Biochemist: The target is the calcium-mediated lectin domain-containing protein from Burkholderia dolosa, and the binder is an antibody Fv, numbered sequentially along each chain.
Target sequence: MSASNTQISLQPNTRYGATVLVNSPVVQTVTLHIDGGNANGQQFVGSAASVTSNLGTYVFSTGASGKVTLDVTSDGASSSISVRDMLSSLGCVVAGASGKNDTHQLFNDALVVFNGPLK
Starting antibody, heavy chain then light chain: VH: EVQLVESGGGLVQPGGSLRLSCAASGFTLGTNRIHWVRQAPGQGLEWVAYIRASYGLLSYADSVKGRFTISADTSKNTAYLQMNSLRAEDTAVYYCARLYVEQIGQTLYAYLDYWGQGTLVTVSS VL: DIQMTQSPSSLSASVGDRVTITCRASQSIGDFLAWYQQKPGKAPKLLIYSASNLASGVPSRFSGSRSGTDFTLTISSLQPEDFATYYCQQIDFAKMRMTFGQGTKVEIK

Here is the predicted structure of the unmutated complex.
Amino acid sequence: MSASNTQISLQPNTRYGATVLVNSPVVQTVTLHIDGGNANGQQFVGSAASVTSNLGTYVFSTGASGKVTLDVTSDGASSSISVRDMLSSLGCVVAGASGKNDTHQLFNDALVVFNGPLK
Amino acid sequence: EVQLVESGGGLVQPGGSLRLSCAASGFTLGTNRIHWVRQAPGQGLEWVAYIRASYGLLSYADSVKGRFTISADTSKNTAYLQMNSLRAEDTAVYYCARLYVEQIGQTLYAYLDYWGQGTLVTVSS
Amino acid sequence: DIQMTQSPSSLSASVGDRVTITCRASQSIGDFLAWYQQKPGKAPKLLIYSASNLASGVPSRFSGSRSGTDFTLTISSLQPEDFATYYCQQIDFAKMRMTFGQGTKVEIK
Repeated sequence: MSASNTQISLQPNTRYGATVLVNSPVVQTVTLHIDGGNANGQQFVGSAASVTSNLGTYVFSTGASGKVTLDVTSDGASSSISVRDMLSSLGCVVAGASGKNDTHQLFNDALVVFNGPLK
Repeated sequence: EVQLVESGGGLVQPGGSLRLSCAASGFTLGTNRIHWVRQAPGQGLEWVAYIRASYGLLSYADSVKGRFTISADTSKNTAYLQMNSLRAEDTAVYYCARLYVEQIGQTLYAYLDYWGQGTLVTVSS
Repeated sequence: DIQMTQSPSSLSASVGDRVTITCRASQSIGDFLAWYQQKPGKAPKLLIYSASNLASGVPSRFSGSRSGTDFTLTISSLQPEDFATYYCQQIDFAKMRMTFGQGTKVEIK
């Protein structure tokens, strides 16, 4: 069973935006915890029917570790997460999630785009 | 028009079993979110379980996990709550209700929009 | 788990009074809170969704508001038909769980 949370390495002590897109009629709950940050984390909740829904952007700073933790559930069930550093700079890191209901495991029920350093 | 009708309640001894039914009309049950909520005599509302049958998704309250099983027969447009190892504290009116969920822009709206009239379960020796 | 603390457990008020009922969440729940009215022998009925939105067919004397984790249901001018028990309810989509407040019984005198 894959865990719903995934640790992601970003640049330390750096300002980022995290933007969440959802593409599923099953409600996606995305929780972002910043190492050294708010214990409750930042949460995005949403769904989409035959569109992509943009749940907005959360601006934050990484701590000394540069670590963040991403937890995604689909109607309460843990999703599998895949992460890619798109530009080998940690400046555009994308996490995609697939719930159990995604038979093709495309990792696009929810997308989280980390974009930084913010200028 | 949307309706939910519970049935299957009754008197049962501790340790016994009952199966409740929630028959839906006016909407497709399998693609919708069906919740069971109970209310002990003179007490407040307590959530019990959830199913979204066509997606194979379900959840249980800790107080019933391992004893209750939620299921659905989409061909009969009906959800079920199989209650095993019943205890006195399970005595309640059991409602089924539909959770309405709608995404508008960045905001998700959710609430229980339709409720059945309830079926009484009494667990007594 | 998220706990909802509702107060008061009961109150008595006269027709025409302003009535306020509160719920406090044990942690941030955003606007994922609804208010329900239940009359004796009946299923609950939705009044307010998403903290402050009036449900269809509900009289405008009902309103809801949020301040942080504190949520308020207000009846601006209590009517005889408002005798009922009121419940707040939140949904935790991360776990697909629901929590109700303990309820507030409103008695009209």
The structures are computed models, and every binding outcome here is likewise an estimate from predicted interface scores, not a laboratory measurement. The first mutant carries two substitutions, heavy-chain Tyr55→Phe in CDR-H2 and light-chain Phe93→Tyr in CDR-L3. How does it fare?

Structural biologist: Predicted binding is reduced, so the starting antibody remains the parent. Heavy-chain Tyr55 packs on target Pro25, Val26 and Asn101; Phe55 keeps the first two but loses Asn101. Light-chain Tyr93 still packs on target Val27 and Val45, and its backbone still hydrogen-bonds to Thr29, but the backbone pairing with Gly76 is gone. Losing the tyrosine hydroxyl at 55 may weaken the fit near polar Asn101, though the two changes can't be separated.

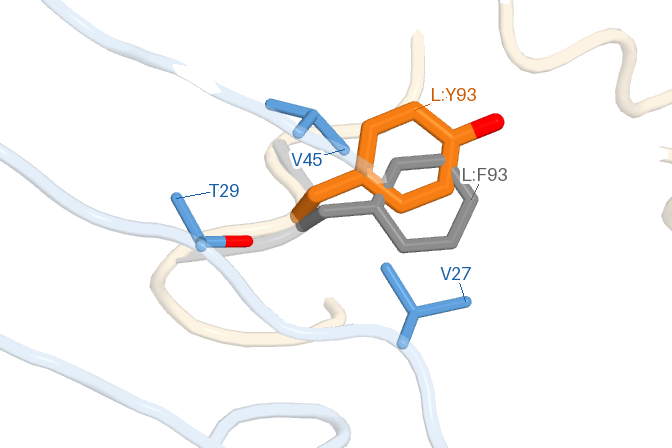
Light-chain Phe93→Tyr, with the old side chain in gray, the new one in orange and target residues Val27, Thr29 and Val45 in blue. Throughout, dashed lines are the polar contacts of just the one model drawn; the text counts only contacts that most of the models share.

Biochemist: Next come heavy-chain Tyr50→Asp and Tyr55→Phe, both in CDR-H2, with light-chain Lys95→Gly in CDR-L3.

Structural biologist: This mutant ranks far lower than the parent. In the parent, heavy-chain Tyr50 hydrogen-bonds to and packs on target Asp75, Tyr55 covers Pro25, Val26 and Asn101, and light-chain Lys95 only grazes Gly76. The model finds no reliable placement for the mutant, so its contacts can't be read. A likely contributor is Asp50, which would bring a negative charge towards the negative Asp75, but no single substitution is isolated.

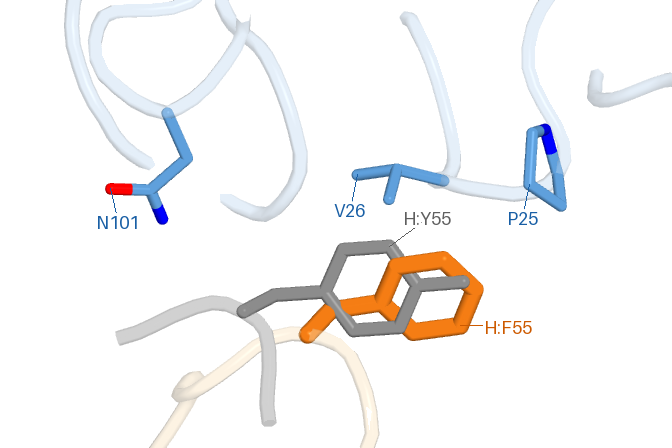
Heavy-chain Tyr55→Phe beside target residues Pro25, Val26 and Asn101.

Biochemist: Now a single substitution in CDR-H2, heavy-chain Leu57→Phe.

Structural biologist: By the model, it is more likely to bind, and it becomes the new parent. Leu57 packs on target Val26 and Asp75. Phe57 keeps both and adds Ser74, Ala77, Lys100 and Asn101, while the light-chain Phe93 backbone loses its hydrogen bond with Gly76. The larger aromatic side chain probably helps by covering more of the target.

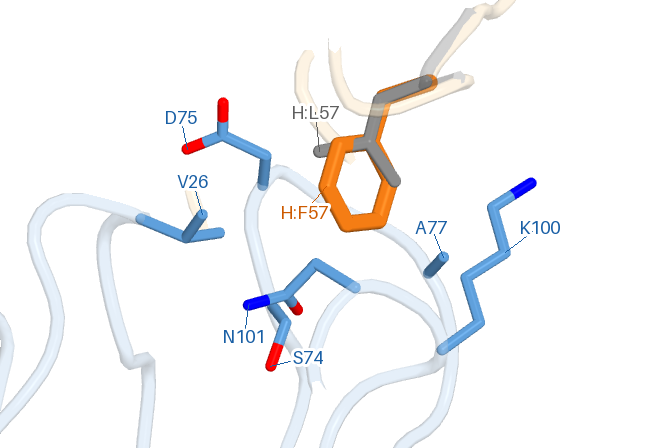
Heavy-chain Leu57→Phe beside target residues Val26, Ser74, Asp75, Ala77, Lys100 and Asn101.

Biochemist: With Phe57 in place, three substitutions follow: heavy-chain Thr31→Asp in CDR-H1, heavy-chain Phe57→Ser, and light-chain Ala55→Gly in CDR-L2.

Structural biologist: The predicted effect is positive, and all three are carried forward. That is hard to read from the contacts. Ser57 swaps the broad packing of Phe57 for a hydrogen bond to target Asp75 and some packing on it. Heavy-chain Arg33 and Arg52 both lose their salt bridges with Asp75. Positions 31 and light-chain 55 have no steady target contact before or after. The contacts don't explain the gain, and none of the three can claim it.

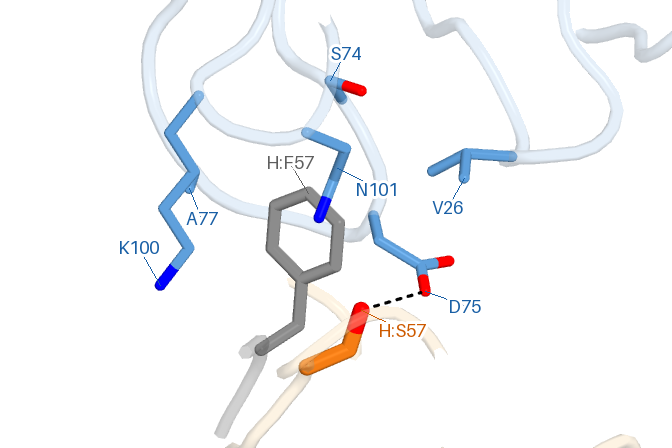
Heavy-chain Phe57→Ser beside target residues Val26, Ser74, Asp75, Ala77, Lys100 and Asn101.

Biochemist: On that parent, consider light-chain Met96→Leu in CDR-L3.

Structural biologist: Predicted binding is essentially unchanged, and the parent stays. Leu96 packs on target Asp75 just as Met96 does, plausibly because both are nonpolar and similar in size. Elsewhere, heavy-chain Tyr50 loses its contacts with Asp75 and the light-chain Phe93 backbone loses its hydrogen bond to Thr29, without any clear predicted cost.

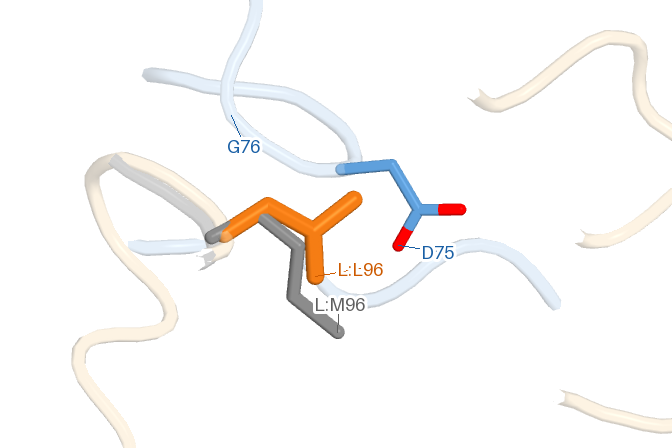
Light-chain Met96→Leu beside target residues Asp75 and Gly76.

Biochemist: Another triple mutant: heavy-chain Tyr55→Thr in CDR-H2, heavy-chain Gln103→Trp in CDR-H3, and light-chain Phe32→Tyr in CDR-L1.

Structural biologist: It is much less likely to bind, by the model, and is dropped. In the parent, Tyr55 packs on target Pro25 and Val26, with its backbone hydrogen-bonded to Asn101. Gln103 packs on Gly46 and Ser47, and its side chain hydrogen-bonds to the Ser47 backbone. Light-chain Phe32 packs on Val45. The mutant has no trustworthy pose to compare. Tryptophan cannot easily replace glutamine's polar role and is much bulkier, which may be part of the problem, but the blame is shared among three changes.

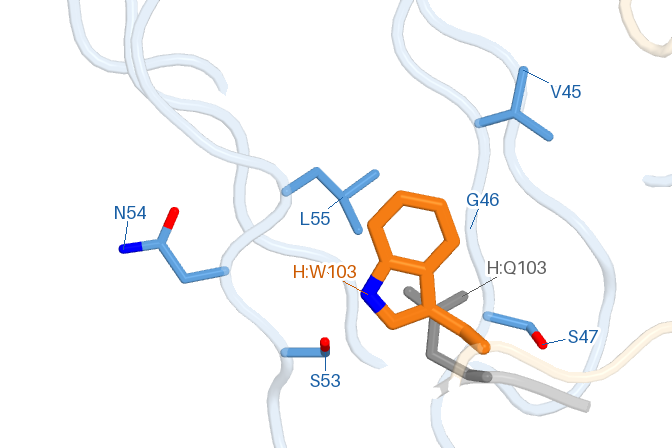
Heavy-chain Gln103→Trp beside target residues Val45, Gly46, Ser47, Ser53, Asn54 and Leu55.

Biochemist: Two substitutions in CDR-L1 are next, light-chain Ser28→Gly and Phe32→Leu.

Structural biologist: The predicted effect is strongly negative, and the parent stands. Ser28 only brushes target Asn40, whereas Phe32 packs on Val45. Again the mutant's placement is too uncertain to interpret. Losing the aromatic ring at 32 could matter more than a change at the edge, but this pair alone cannot show it.

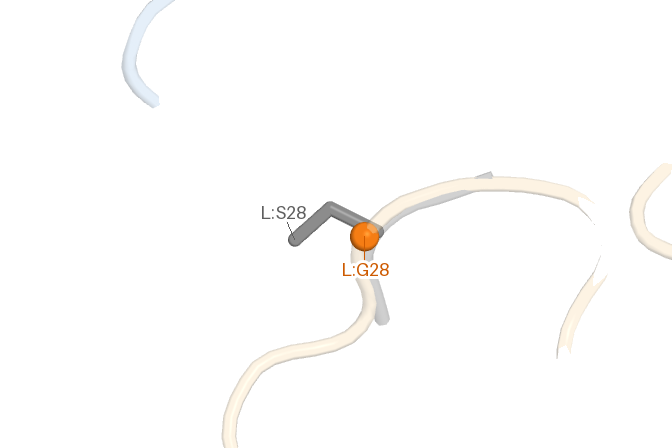
Light-chain Ser28→Gly, with the mutant laid onto the parent's pose; no target residue is close enough to be drawn.

Biochemist: Then take position 28 by itself, with light-chain Ser28→Glu.

Structural biologist: It ranks about level with the parent, which is kept. The slight touch on target Asn40 disappears and nothing steady replaces it. Position 28 probably sits too far out to influence binding much, even when the new side chain is charged. That shifts some suspicion for the previous result towards Phe32→Leu, although Gly28 is never tested alone.

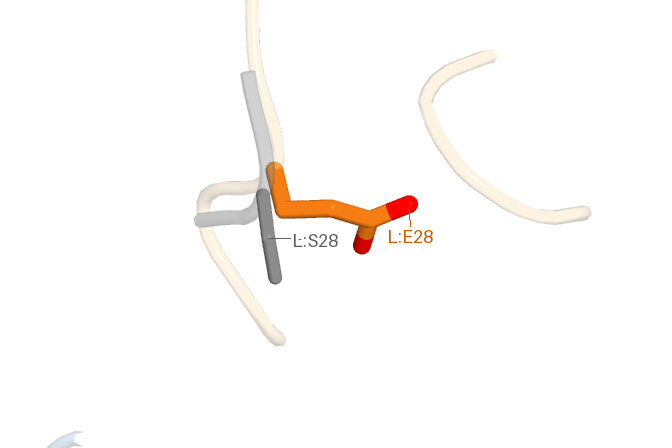
Light-chain Ser28→Glu; no target residue is close enough to be drawn.

Biochemist: Turning to CDR-H3, the mutant combines heavy-chain Val101→Ile and Leu108→Ser.

Structural biologist: Predicted binding is greatly reduced, so neither is kept. Ile101 now packs on target Val27, which Val101 merely grazed. Leu108 packs on Val27, Val45 and Gly46; Ser108 gives that up for a hydrogen bond to the Val45 backbone. Heavy-chain Arg33 and Arg52 gain salt bridges with Asp75, while Tyr50 loses its packing there and Gln103 its packing on Ser47. A small polar serine is probably a poor replacement for leucine beside two valines.

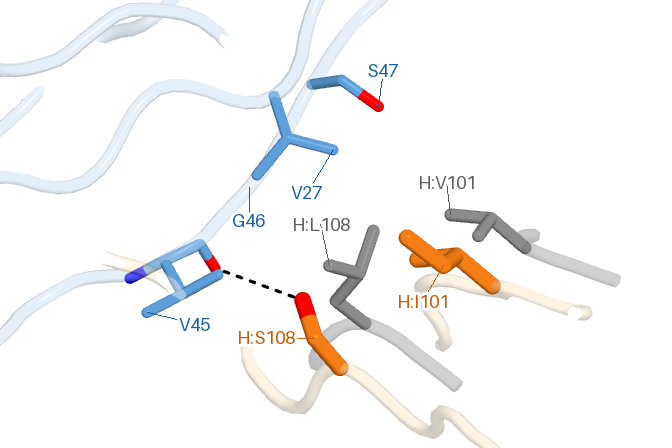
Heavy-chain Leu108→Ser and Val101→Ile beside target residues Val27, Val45, Gly46 and Ser47.

Biochemist: What of heavy-chain Tyr55→Trp, light-chain Phe32→Tyr and light-chain Ala94→Gln, the last in CDR-L3?

Structural biologist: This one ranks far below the parent, yet most contacts survive. Trp55 and Tyr32 match those of the residues they replace. Gln94 keeps its backbone hydrogen bond to target Thr73 and gains one to Asp71, but loses the packing of Ala94 on Thr29. Both arginines gain salt bridges with Asp75, and Tyr50 loses its packing there. These contacts don't account for so large a drop; added bulk at all three positions is one possibility.

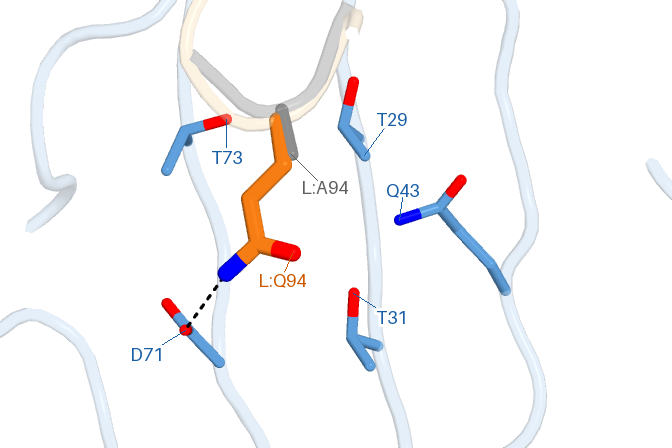
Light-chain Ala94→Gln beside target residues Thr29, Thr31, Gln43, Asp71 and Thr73.

Biochemist: Two neighbours in CDR-L3 change together, light-chain Phe93→Met and Lys95→Arg.

Structural biologist: By the model, binding becomes much less likely, and the parent is retained. Met93 keeps its packing on target Val45 and its backbone hydrogen bond to Thr29, but loses Val27. Arg95 grazes Gly76 as Lys95 did. New salt bridges from heavy-chain Arg33 and Arg52 to Asp75 don't rescue the mutant. Methionine lacks the aromatic ring of phenylalanine, which may be why it covers the valines less well, though Arg95 could also contribute.

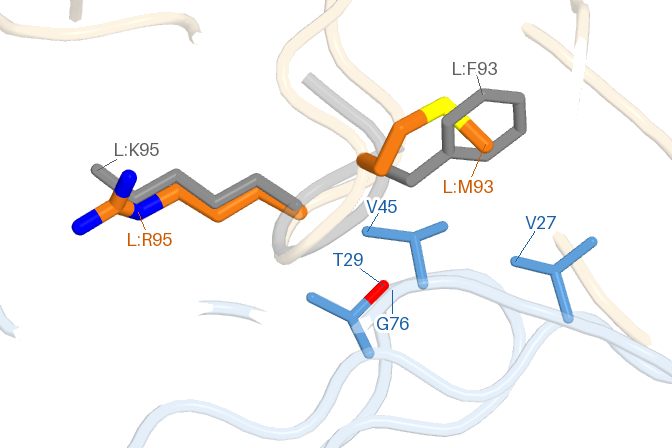
Light-chain Phe93→Met and Lys95→Arg beside target residues Val27, Thr29, Val45 and Gly76.

Biochemist: Back to CDR-H2 with one substitution, heavy-chain Ser57→Glu.

Structural biologist: The predicted effect is negative and large, and here a single change is responsible. Ser57 hydrogen-bonds to target Asp75 and packs on it. With Glu57, the model no longer settles on a dependable pose. The likely reason is charge: glutamate would place one negative group near another.

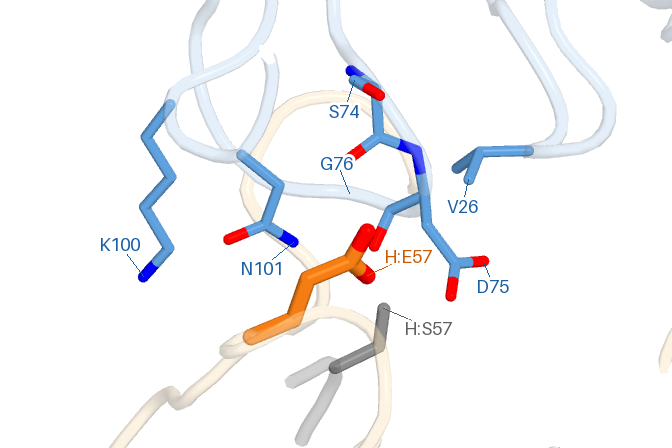
Heavy-chain Ser57→Glu beside target residues Val26, Ser74, Asp75, Gly76, Lys100 and Asn101.

Biochemist: The next mutant joins heavy-chain Gly105→Ala in CDR-H3 with light-chain Phe32→Arg and Phe93→Tyr.

Structural biologist: It ranks lower, and the parent remains. Ala105 grazes target Asn54 just as Gly105 does, and Tyr93 keeps every contact of Phe93. Arg32 differs most, trading packing on Val45 for a hydrogen bond to Gln43. Tyr50 also stops packing on Asp75. A charged arginine is probably a poor substitute for phenylalanine against a valine, but the three effects remain entangled.

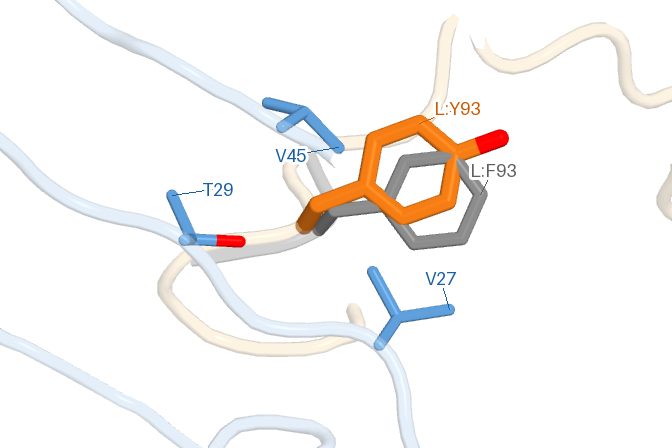
Light-chain Phe93→Tyr beside target residues Val27, Thr29 and Val45.

Biochemist: And heavy-chain Tyr55→Glu alone?

Structural biologist: Predicted binding is reduced, this time with position 55 isolated. Glu55 still packs on target Val26, and its backbone still hydrogen-bonds to Asn101, but contact with Pro25 is lost. Arg33 gains a salt bridge with Asp75 while Tyr50 loses its packing there. An acidic side chain probably suits the nonpolar Pro25 and Val26 less well than an aromatic one. The parent is unchanged.

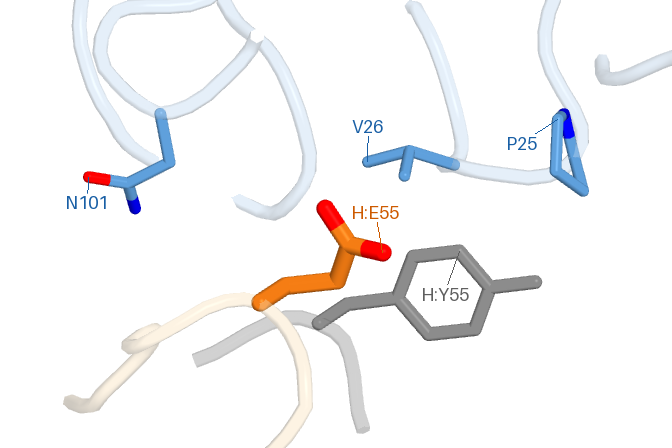
Heavy-chain Tyr55→Glu beside target residues Pro25, Val26 and Asn101.

Biochemist: Two CDR-H2 positions now change at once, heavy-chain Arg52→Gln and Ser57→Phe.

Structural biologist: The mutant is more likely to bind, by the model, and becomes the parent, still carrying heavy-chain Asp31 and light-chain Gly55. Gln52 loses the hydrogen bond Arg52 made to the target Pro25 backbone and only grazes Asp75. Phe57 again packs on Val26, Ser74, Asp75, Ala77, Lys100 and Asn101, and Arg33 forms a salt bridge with Asp75. The broad aromatic contact probably outweighs what Arg52 gave up, but the pair was only tested together.

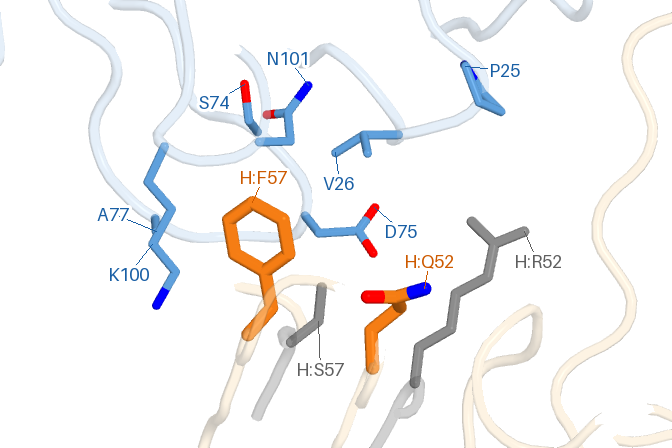
Heavy-chain Ser57→Phe and Arg52→Gln beside target residues Pro25, Val26, Ser74, Asp75, Ala77, Lys100 and Asn101.

Biochemist: On this parent, consider heavy-chain Tyr111→Lys in CDR-H3.

Structural biologist: There is no real predicted change, and the substitution is not adopted. Neither Tyr111 nor Lys111 has a steady target contact, which likely explains the indifference. Leu108 picks up packing on target Val45, with no clear benefit.

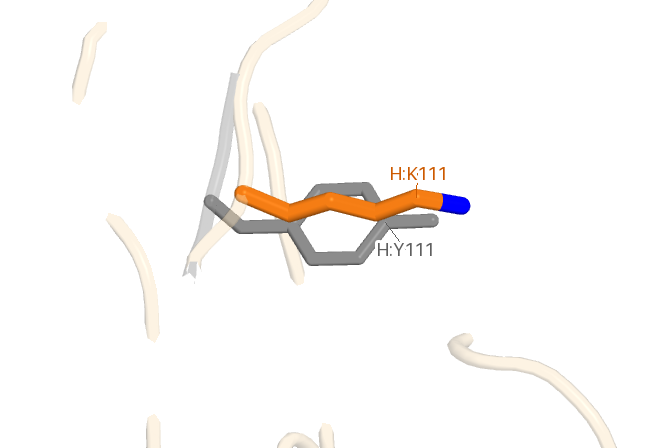
Heavy-chain Tyr111→Lys; no target residue is close enough to be drawn.

Biochemist: Which design ends up on top?

Structural biologist: The mutant with Arg52→Gln and Ser57→Phe does, and it ranks far above the starting antibody. Relative to that start, it carries heavy-chain Asp31, Gln52 and Phe57 and light-chain Gly55.
Final antibody, heavy chain then light chain: VH: EVQLVESGGGLVQPGGSLRLSCAASGFTLGDNRIHWVRQAPGQGLEWVAYIQASYGFLSYADSVKGRFTISADTSKNTAYLQMNSLRAEDTAVYYCARLYVEQIGQTLYAYLDYWGQGTLVTVSS VL: DIQMTQSPSSLSASVGDRVTITCRASQSIGDFLAWYQQKPGKAPKLLIYSASNLGSGVPSRFSGSRSGTDFTLTISSLQPEDFATYYCQQIDFAKMRMTFGQGTKVEIK

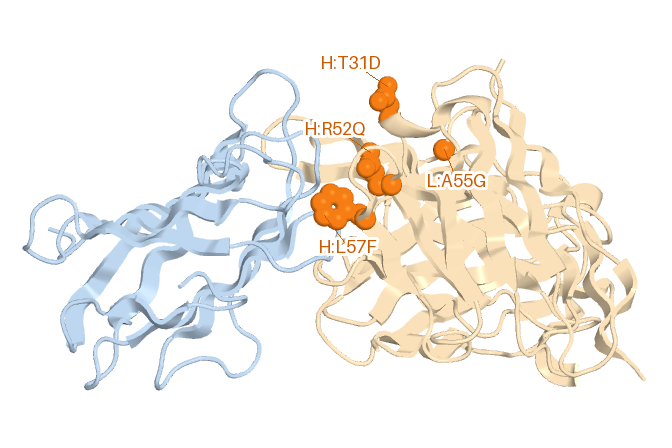
The whole final complex, with the target in pale blue, the antibody in pale orange and the side chains that differ from the start as orange spheres.

Biochemist: So what does this target want from a binder?

Structural biologist: The predictions favor a broad aromatic at heavy-chain 57, reaching from target Val26 to Asn101. Phe57 beats Leu57 directly. Serine also appears in an improved mutant, so phenylalanine's edge over it is unproven, but glutamate is strongly disfavored. Around Asp75, they favor avoiding extra negative charge and keeping Arg33 and Tyr50, although their exact contacts shift without tracking the ranking.

At heavy-chain 55, tyrosine is the best residue tried. Glutamate alone lowers the ranking, and phenylalanine, threonine and tryptophan appear only in combinations that fare worse. Against Val27 and Val45, the predictions favor nonpolar side chains: Leu108 from the heavy chain, and Phe32 and Phe93 from the light chain. Every mutant that changes one of these ranks lower, but always alongside another substitution. Gln103 is also best left polar, with the same doubt.

Light-chain 96 accepts methionine or leucine. Light-chain 28 tolerates glutamate and heavy-chain 111 tolerates lysine, so such edge positions offer freedom but little predicted gain. The contributions of Asp31, Gln52 and light-chain Gly55 remain open, because each arrived with other changes.